Variants of a minibinder against a DUF3144 domain-containing protein

Our target is a DUF3144 domain-containing protein from Nitrososphaerota.

Here is its sequence: MNKEISDFIKNHIEMLVSQTKAYQPFIKTAFPAMNMADACMNLIAANAFSVFLSQYAMRMLSPTESDYMEFGTLIAQYVNKINEIFPK

And here is the starting minibinder: MRELFMRLARSFLRVFDRAIEKIEKLVEEIDDENDKAKIKFKAGALSGLLQAKNGRIIVLYFAGAPPEEIERKIEELKEAAREAQRVQRRALQ

Predicted structure:
Amino acid sequence: MNKEISDFIKNHIEMLVSQTKAYQPFIKTAFPAMNMADACMNLIAANAFSVFLSQYAMRMLSPTESDYMEFGTLIAQYVNKINEIFPK
Amino acid sequence: MRELFMRLARSFLRVFDRAIEKIEKLVEEIDDENDKAKIKFKAGALSGLLQAKNGRIIVLYFAGAPPEEIERKIEELKEAAREAQRVQRRALQ
């Protein structure tokens, strides 16, 4: 994955993470039976995926299989941080 | 490649659909008449709703959703944005 794209996605995810406590009531409403950390990660991953697609599209590029795998690895880097915010 | 994308897209679309449905229902049930805390809560909920609606449209576009469906969802996003703007102005009063 291009460094500019990965840096943009990382910065976006960090913004979403910084907002998670403010969005806690909405997360509980949307996913009432799900663990808060897991629900939060699902929402962050979904949003980041749309940004990932948009970043490639604006460059007239298509993500490769390697790019999708790198996206997944990048998302996974935030699991521990979210678990610290929403401990079980 | 196309199959990997479609599996991811379907999974994330379910996340968006669930969030949008539940938050829209929550926002409709908020009675924020003369309650500044409820107005601010509603403004935050609407901000989250706009993010989810926008993300869903992007994924649907790349998934090849019919143009009529995309156009309908864009209009829904615009209406949600107008509502969010009205509520945000009230939150600042």

Every structure and every change in binding I describe is a computational prediction, not an experimental observation.

We begin with the starting design as the parent sequence. Introduced into the binder's first helix, A19Y gives a predicted affinity that is severely compromised. The alanine only grazes target A30 and L43, and with tyrosine the binder cannot be placed reliably on the target. A large aromatic ring probably needs more room than this spot offers.

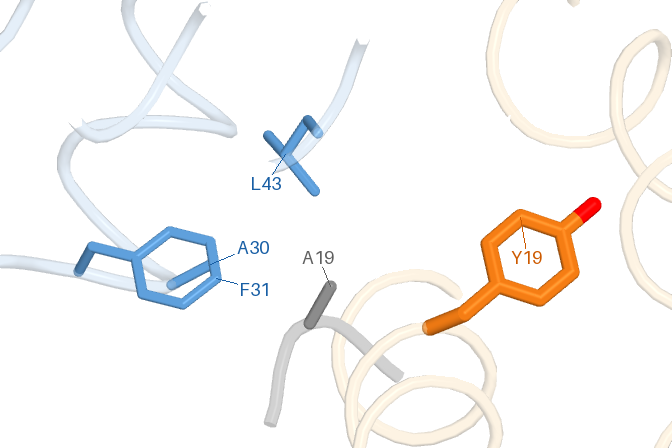
A19Y is overlaid on the parent's pose near target A30, F31 and L43, with the old side chain gray, the new one orange and target residues blue. The close-ups each come from a single predicted structure, whose polar contacts are dashed; only those that persist from model to model count as bonds in the text.

The F12L mutant is predicted to bind the target far worse. In the parent sequence, this first-helix phenylalanine rests against target A45, A46 and F49, while the mutant yields no dependable complex. Leucine is also hydrophobic, so greasiness alone seems insufficient here, and its branched shape may fit poorly.

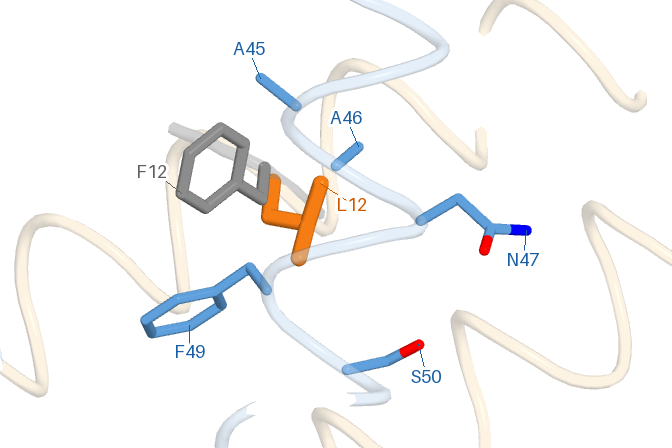
F12L is overlaid on the parent's pose beside target A45, A46 and F49.

The effect of K22L on modelled binding is negative. The lysine, further along the first helix, lies against target T29 and A30, and with leucine the binding arrangement becomes uncertain. Lysine can pack with its flexible carbon chain while keeping its charge in water, a combination that may suit this partly polar patch.

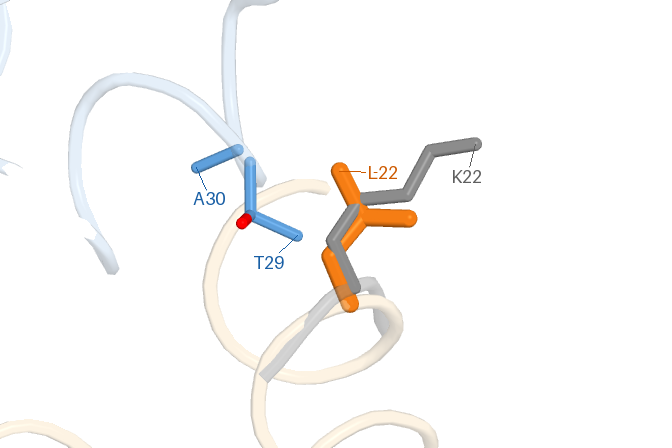
K22L is shown with target T29 and A30.

Placed in the first helix, V15L lowers the expected affinity. The valine nestles against target N42, L43 and A46, but the mutant has no convincing bound structure. Leucine reaches further from the backbone, and I would infer that it crowds this stretch of target helix.

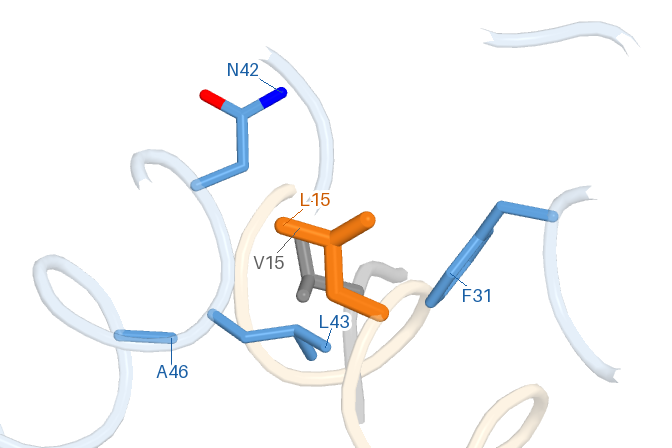
V15L is shown among target F31, N42, L43 and A46.

The mutant combining A9E and F12Y is computed to bind much more weakly. Binder A9 originally just brushes target F49, while binder F12 covers target A45, A46 and F49. No trustworthy placement emerges for the mutant. A charge and a hydroxyl could each be costly beside this nonpolar surface, but we cannot separate their effects.

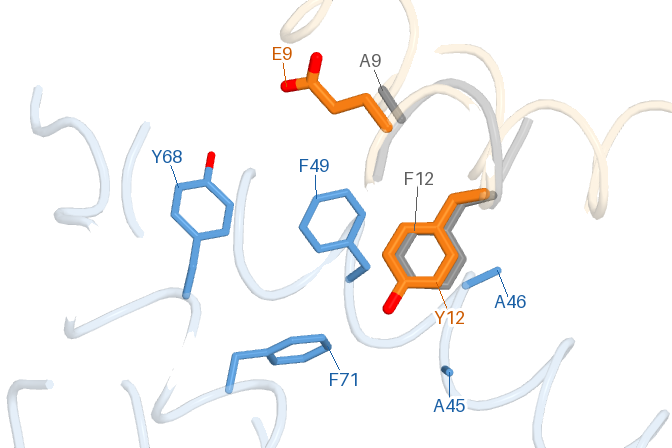
A9E and F12Y are shown with target A45, A46, F49, Y68 and F71.

On the binder's second helix, the predicted effect of F41Q on binding is strongly negative. Phenylalanine sits against target P25 and F26, and glutamine leaves the complex poorly defined. Proline and phenylalanine both make good partners for an aromatic face, which a flexible, polar amide is unlikely to replace.

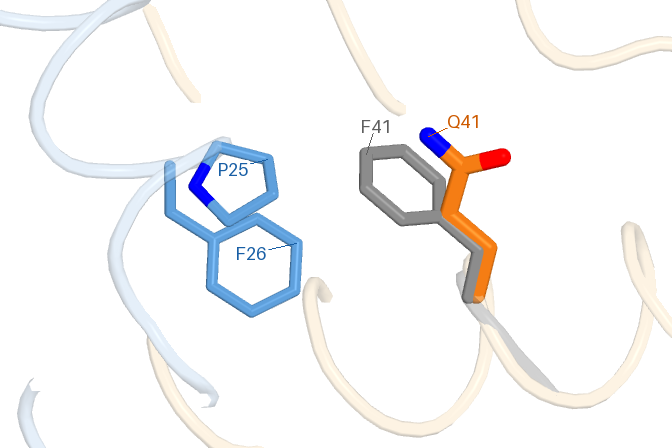
F41Q is overlaid on the parent's pose next to target P25 and F26.

Introduced together, A9K and Q51M give a sharply reduced computed affinity. In the parent sequence, A9 lies at the fringe of target F49, and Q51, on the second helix, hydrogen-bonds to target Y23. The mutant cannot be positioned with confidence. Methionine gives up the hydrogen-bonding amide and lysine brings charge toward a nonpolar patch, so either edit could be responsible.

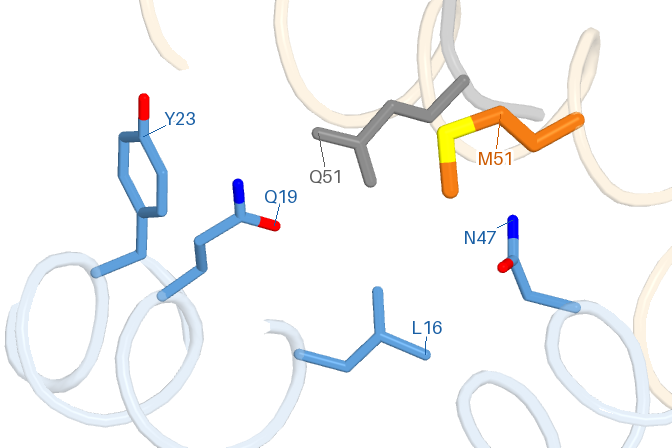
Q51M is shown with target L16, Q19, Y23 and N47.

The mutant carrying F12L and K22F is expected to bind far worse. The original side chains meet the target around A46 and F49 and at T29 and A30, respectively, and we have no reliable view of their replacements. F12L was already very damaging alone, so this tells us little about phenylalanine at binder position 22.

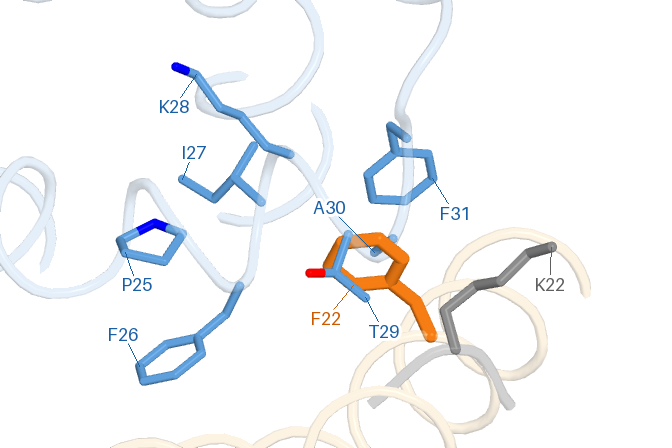
K22F is overlaid on the parent's pose along target residues P25 through F31.

The joint effect of M1S and F41Y on predicted binding is strongly positive. At the binder's loop-like start, serine touches target E65, as methionine did. Tyrosine keeps the ring against target P25 and F26, and binder I23 gains contact with target T29. Set beside F41Q, this suggests that position 41 accepts a polar group when the ring remains. These modest contact changes hardly explain so large a gain, and neither edit can take the credit alone. Both go forward into the new parent sequence.

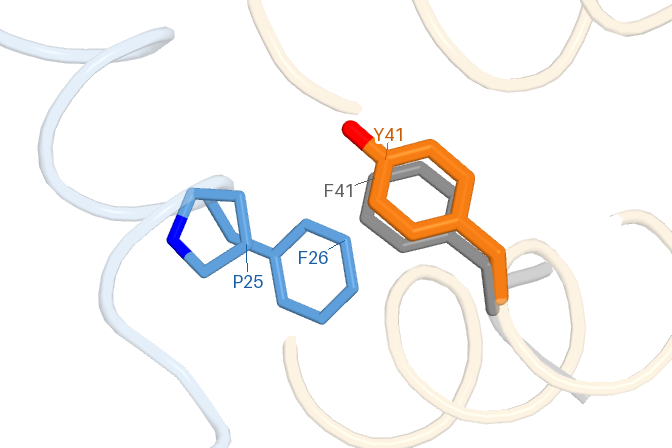
F41Y is shown against target P25 and F26.

Introduced into this parent sequence, F12A gives a modelled affinity that is improved. Alanine retains contact with target A46 but no longer reaches target A45 or F49, while binder L4 picks up target E65. So a side chain can touch less and still be favored. Perhaps a methyl group lets the helices settle together in a way that leucine does not, although leucine was tested in a different background. F12A joins the parent sequence.

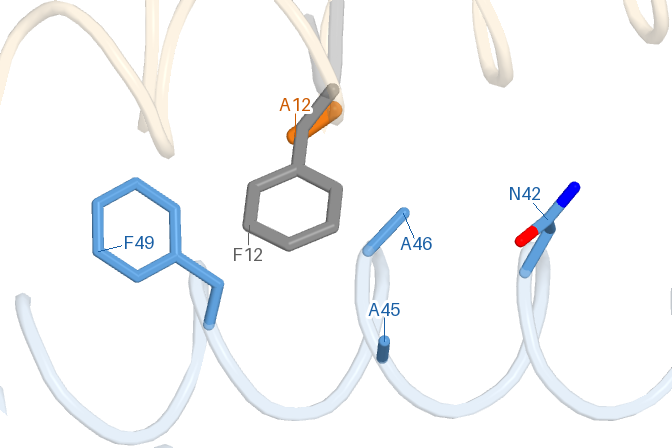
F12A is shown with target N42, A45, A46 and F49.

The A19S mutant binds the target far worse in the prediction. Alanine makes glancing contact with target A30, F31 and L43, and serine does likewise with target F26, F31 and L43. Elsewhere, binder K22 and I23 both lose target T29, binder L4 trades target E65 for M69, and binder I58 gains target L53. A hydroxyl may be poorly satisfied among these nonpolar neighbors. Together with A19Y, this suggests that the position needs to be both small and nonpolar, and alanine stays.

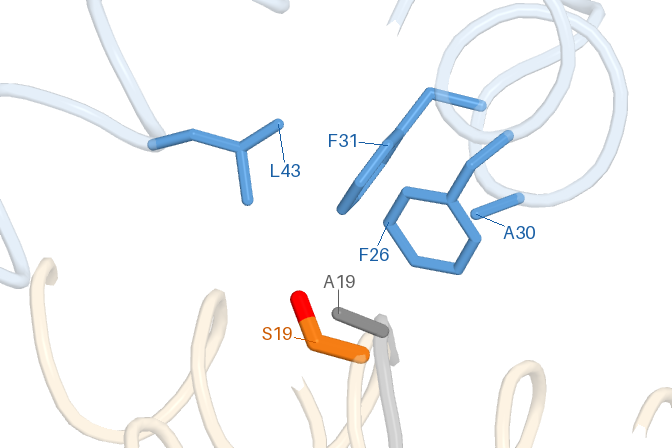
A19S is shown among target F26, A30, F31 and L43.

The effect of pairing L4E with I23L on computed binding is strongly negative. Binder L4 had leaned on target E65 and Y68, and binder I23 on target F26 and T29. Neither replacement holds a consistent contact, the binder shifts, and its R18 loses a hydrogen bond to the backbone of target A30. Glutamate may be repelled by target E65, and leucine may miss the fit of isoleucine. With both ends of the first helix altered, we cannot assign the blame.

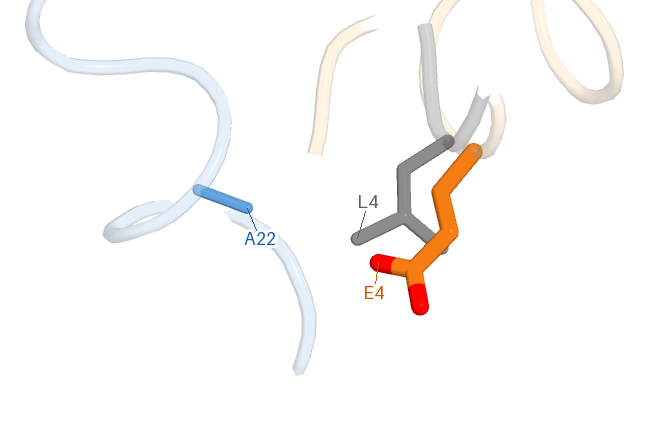
L4E is shown with target A22, with the parent binder overlaid on the mutant's pose.

Introduced into the second helix, V59W leaves the predicted affinity badly compromised. Valine fits against target F49 and S50, whereas tryptophan produces no credible binding arrangement. Its double ring is probably too bulky for a space that valine already fills.

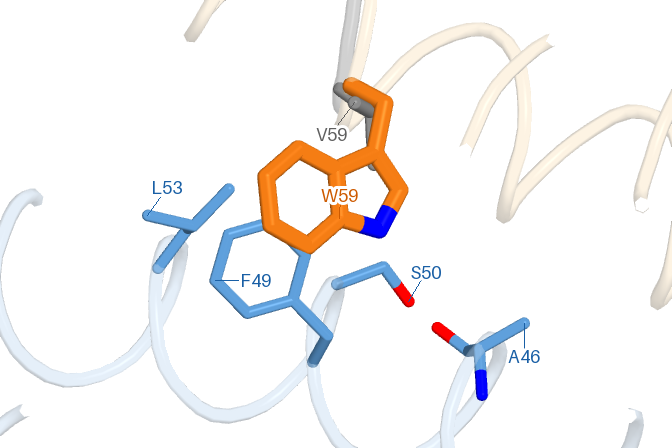
V59W is overlaid on the parent's pose near target A46, F49, S50 and L53.

The G48F mutant is modelled to bind the target better. This second-helix glycine scarcely reaches target Y23, but phenylalanine packs against target Y23, F26, I27 and L43. Binder A19 also gains target F31, and binder S47 gains target Y23. Meanwhile, binder Q51 moves its hydrogen bond from target Y23 to Q19, and binder S1 lets go of target E65. The likely explanation is that the ring fills a hydrophobic hollow that glycine left empty. We carry G48F forward in the parent sequence.

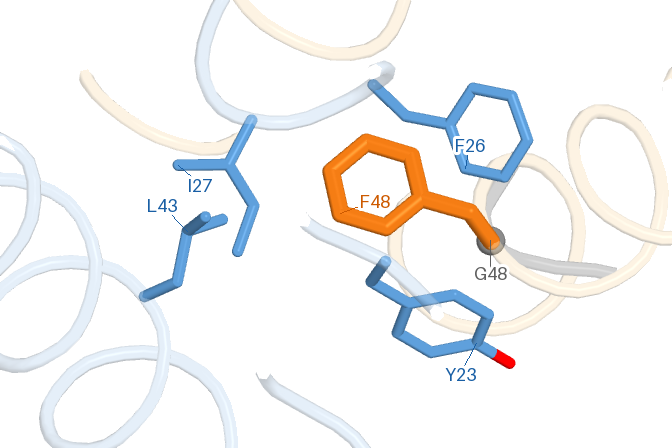
G48F is shown among target Y23, F26, I27 and L43.

The combined effect of L8E and I23S on expected binding is neutral. On the first helix, leucine touched target F49 and Y68, and glutamate keeps only F49, presumably through its carbon chain. Serine gives up the hold that isoleucine had on target F26 and T29, and binder A19 loses target F31. The contacts do not explain why these losses cost so little. Neither edit is kept.

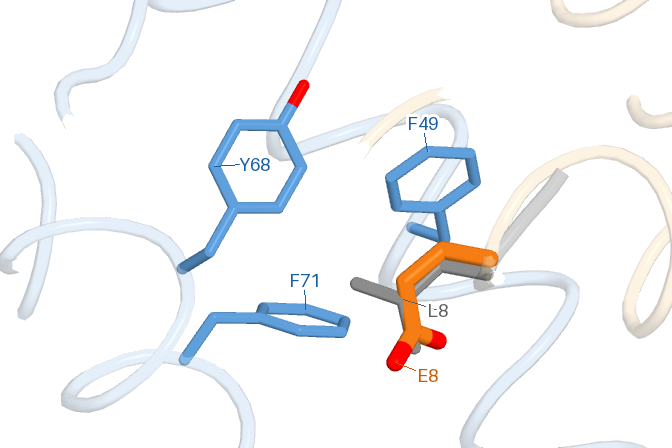
L8E is shown with target F49, Y68 and F71.

Placed in the second helix, A45L gives a reduced predicted affinity. Both alanine and leucine touch target F26. However, binder L26 loses that same ring, binder Y41 loses target P25, and binder L8 loses target Y68, although binder S1 regains target E65. The larger side chain may act as a wedge that lifts its neighbors off the target, and the parent sequence keeps alanine.

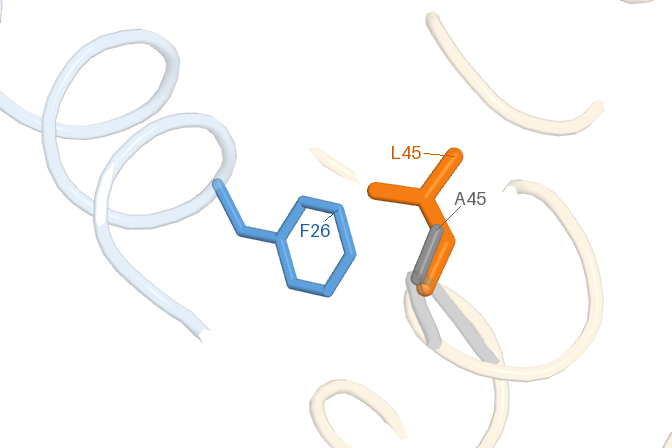
A45L is shown beside target F26.

The V15T mutant is predicted to bind about as well as the parent sequence. Threonine meets target N42, L43 and A46 just as valine does. The two have nearly the same size and branching, so, recalling V15L, shape seems to matter more here than strict hydrophobicity. The edit is not carried forward.

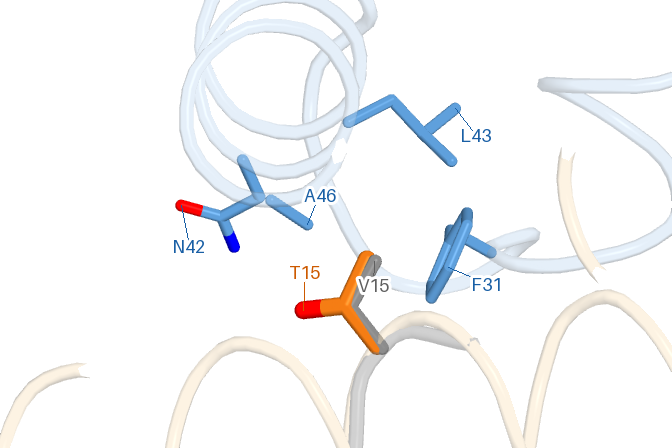
V15T is shown among target F31, N42, L43 and A46.

The best design in this series therefore carries M1S, F12A, F41Y and G48F. It is predicted to bind far better than the starting design, and its interface is modelled with confidence.

Here is its sequence: SRELFMRLARSALRVFDRAIEKIEKLVEEIDDENDKAKIKYKAGALSFLLQAKNGRIIVLYFAGAPPEEIERKIEELKEAAREAQRVQRRALQ

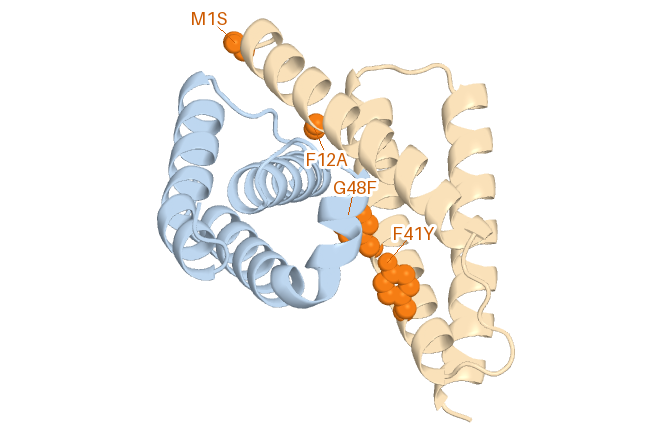
The whole final complex is shown with the target pale blue, the binder pale orange and the side chains that differ from the start as orange spheres.

So what does this target want from a binder? The predictions favor two helices presenting a largely hydrophobic face. At one end, binder L4, F5, L8, I58, V59 and F62 cover the surface around target F49, S50, L53, A57 and Y68. Toward the other, they favor an aromatic ring at binder position 41, against target P25 and F26, and phenylalanine at position 48, among target Y23, F26, I27 and L43. Binder F16 packs between these regions, and lysine is preferred to leucine at binder position 22. Hydrogen bonds run from binder R18, S47 and Q51 to the target's A30 backbone, Y23 and Q19, respectively.

Where the two proteins seem to approach closely, the predictions favor compact binder side chains: alanine at 12, 19 and 45, valine or threonine at 15, and valine at 59. They argue against leucine at 12, 15 or 45, tyrosine or serine at 19, glutamine at 41 and tryptophan at 59. The pairs A9E with F12Y, A9K with Q51M, and L4E with I23L are also disfavored, though their members are untested alone. On this target, added bulk appears to help predicted binding where there is a hollow to fill, and to hurt where a small side chain already fits.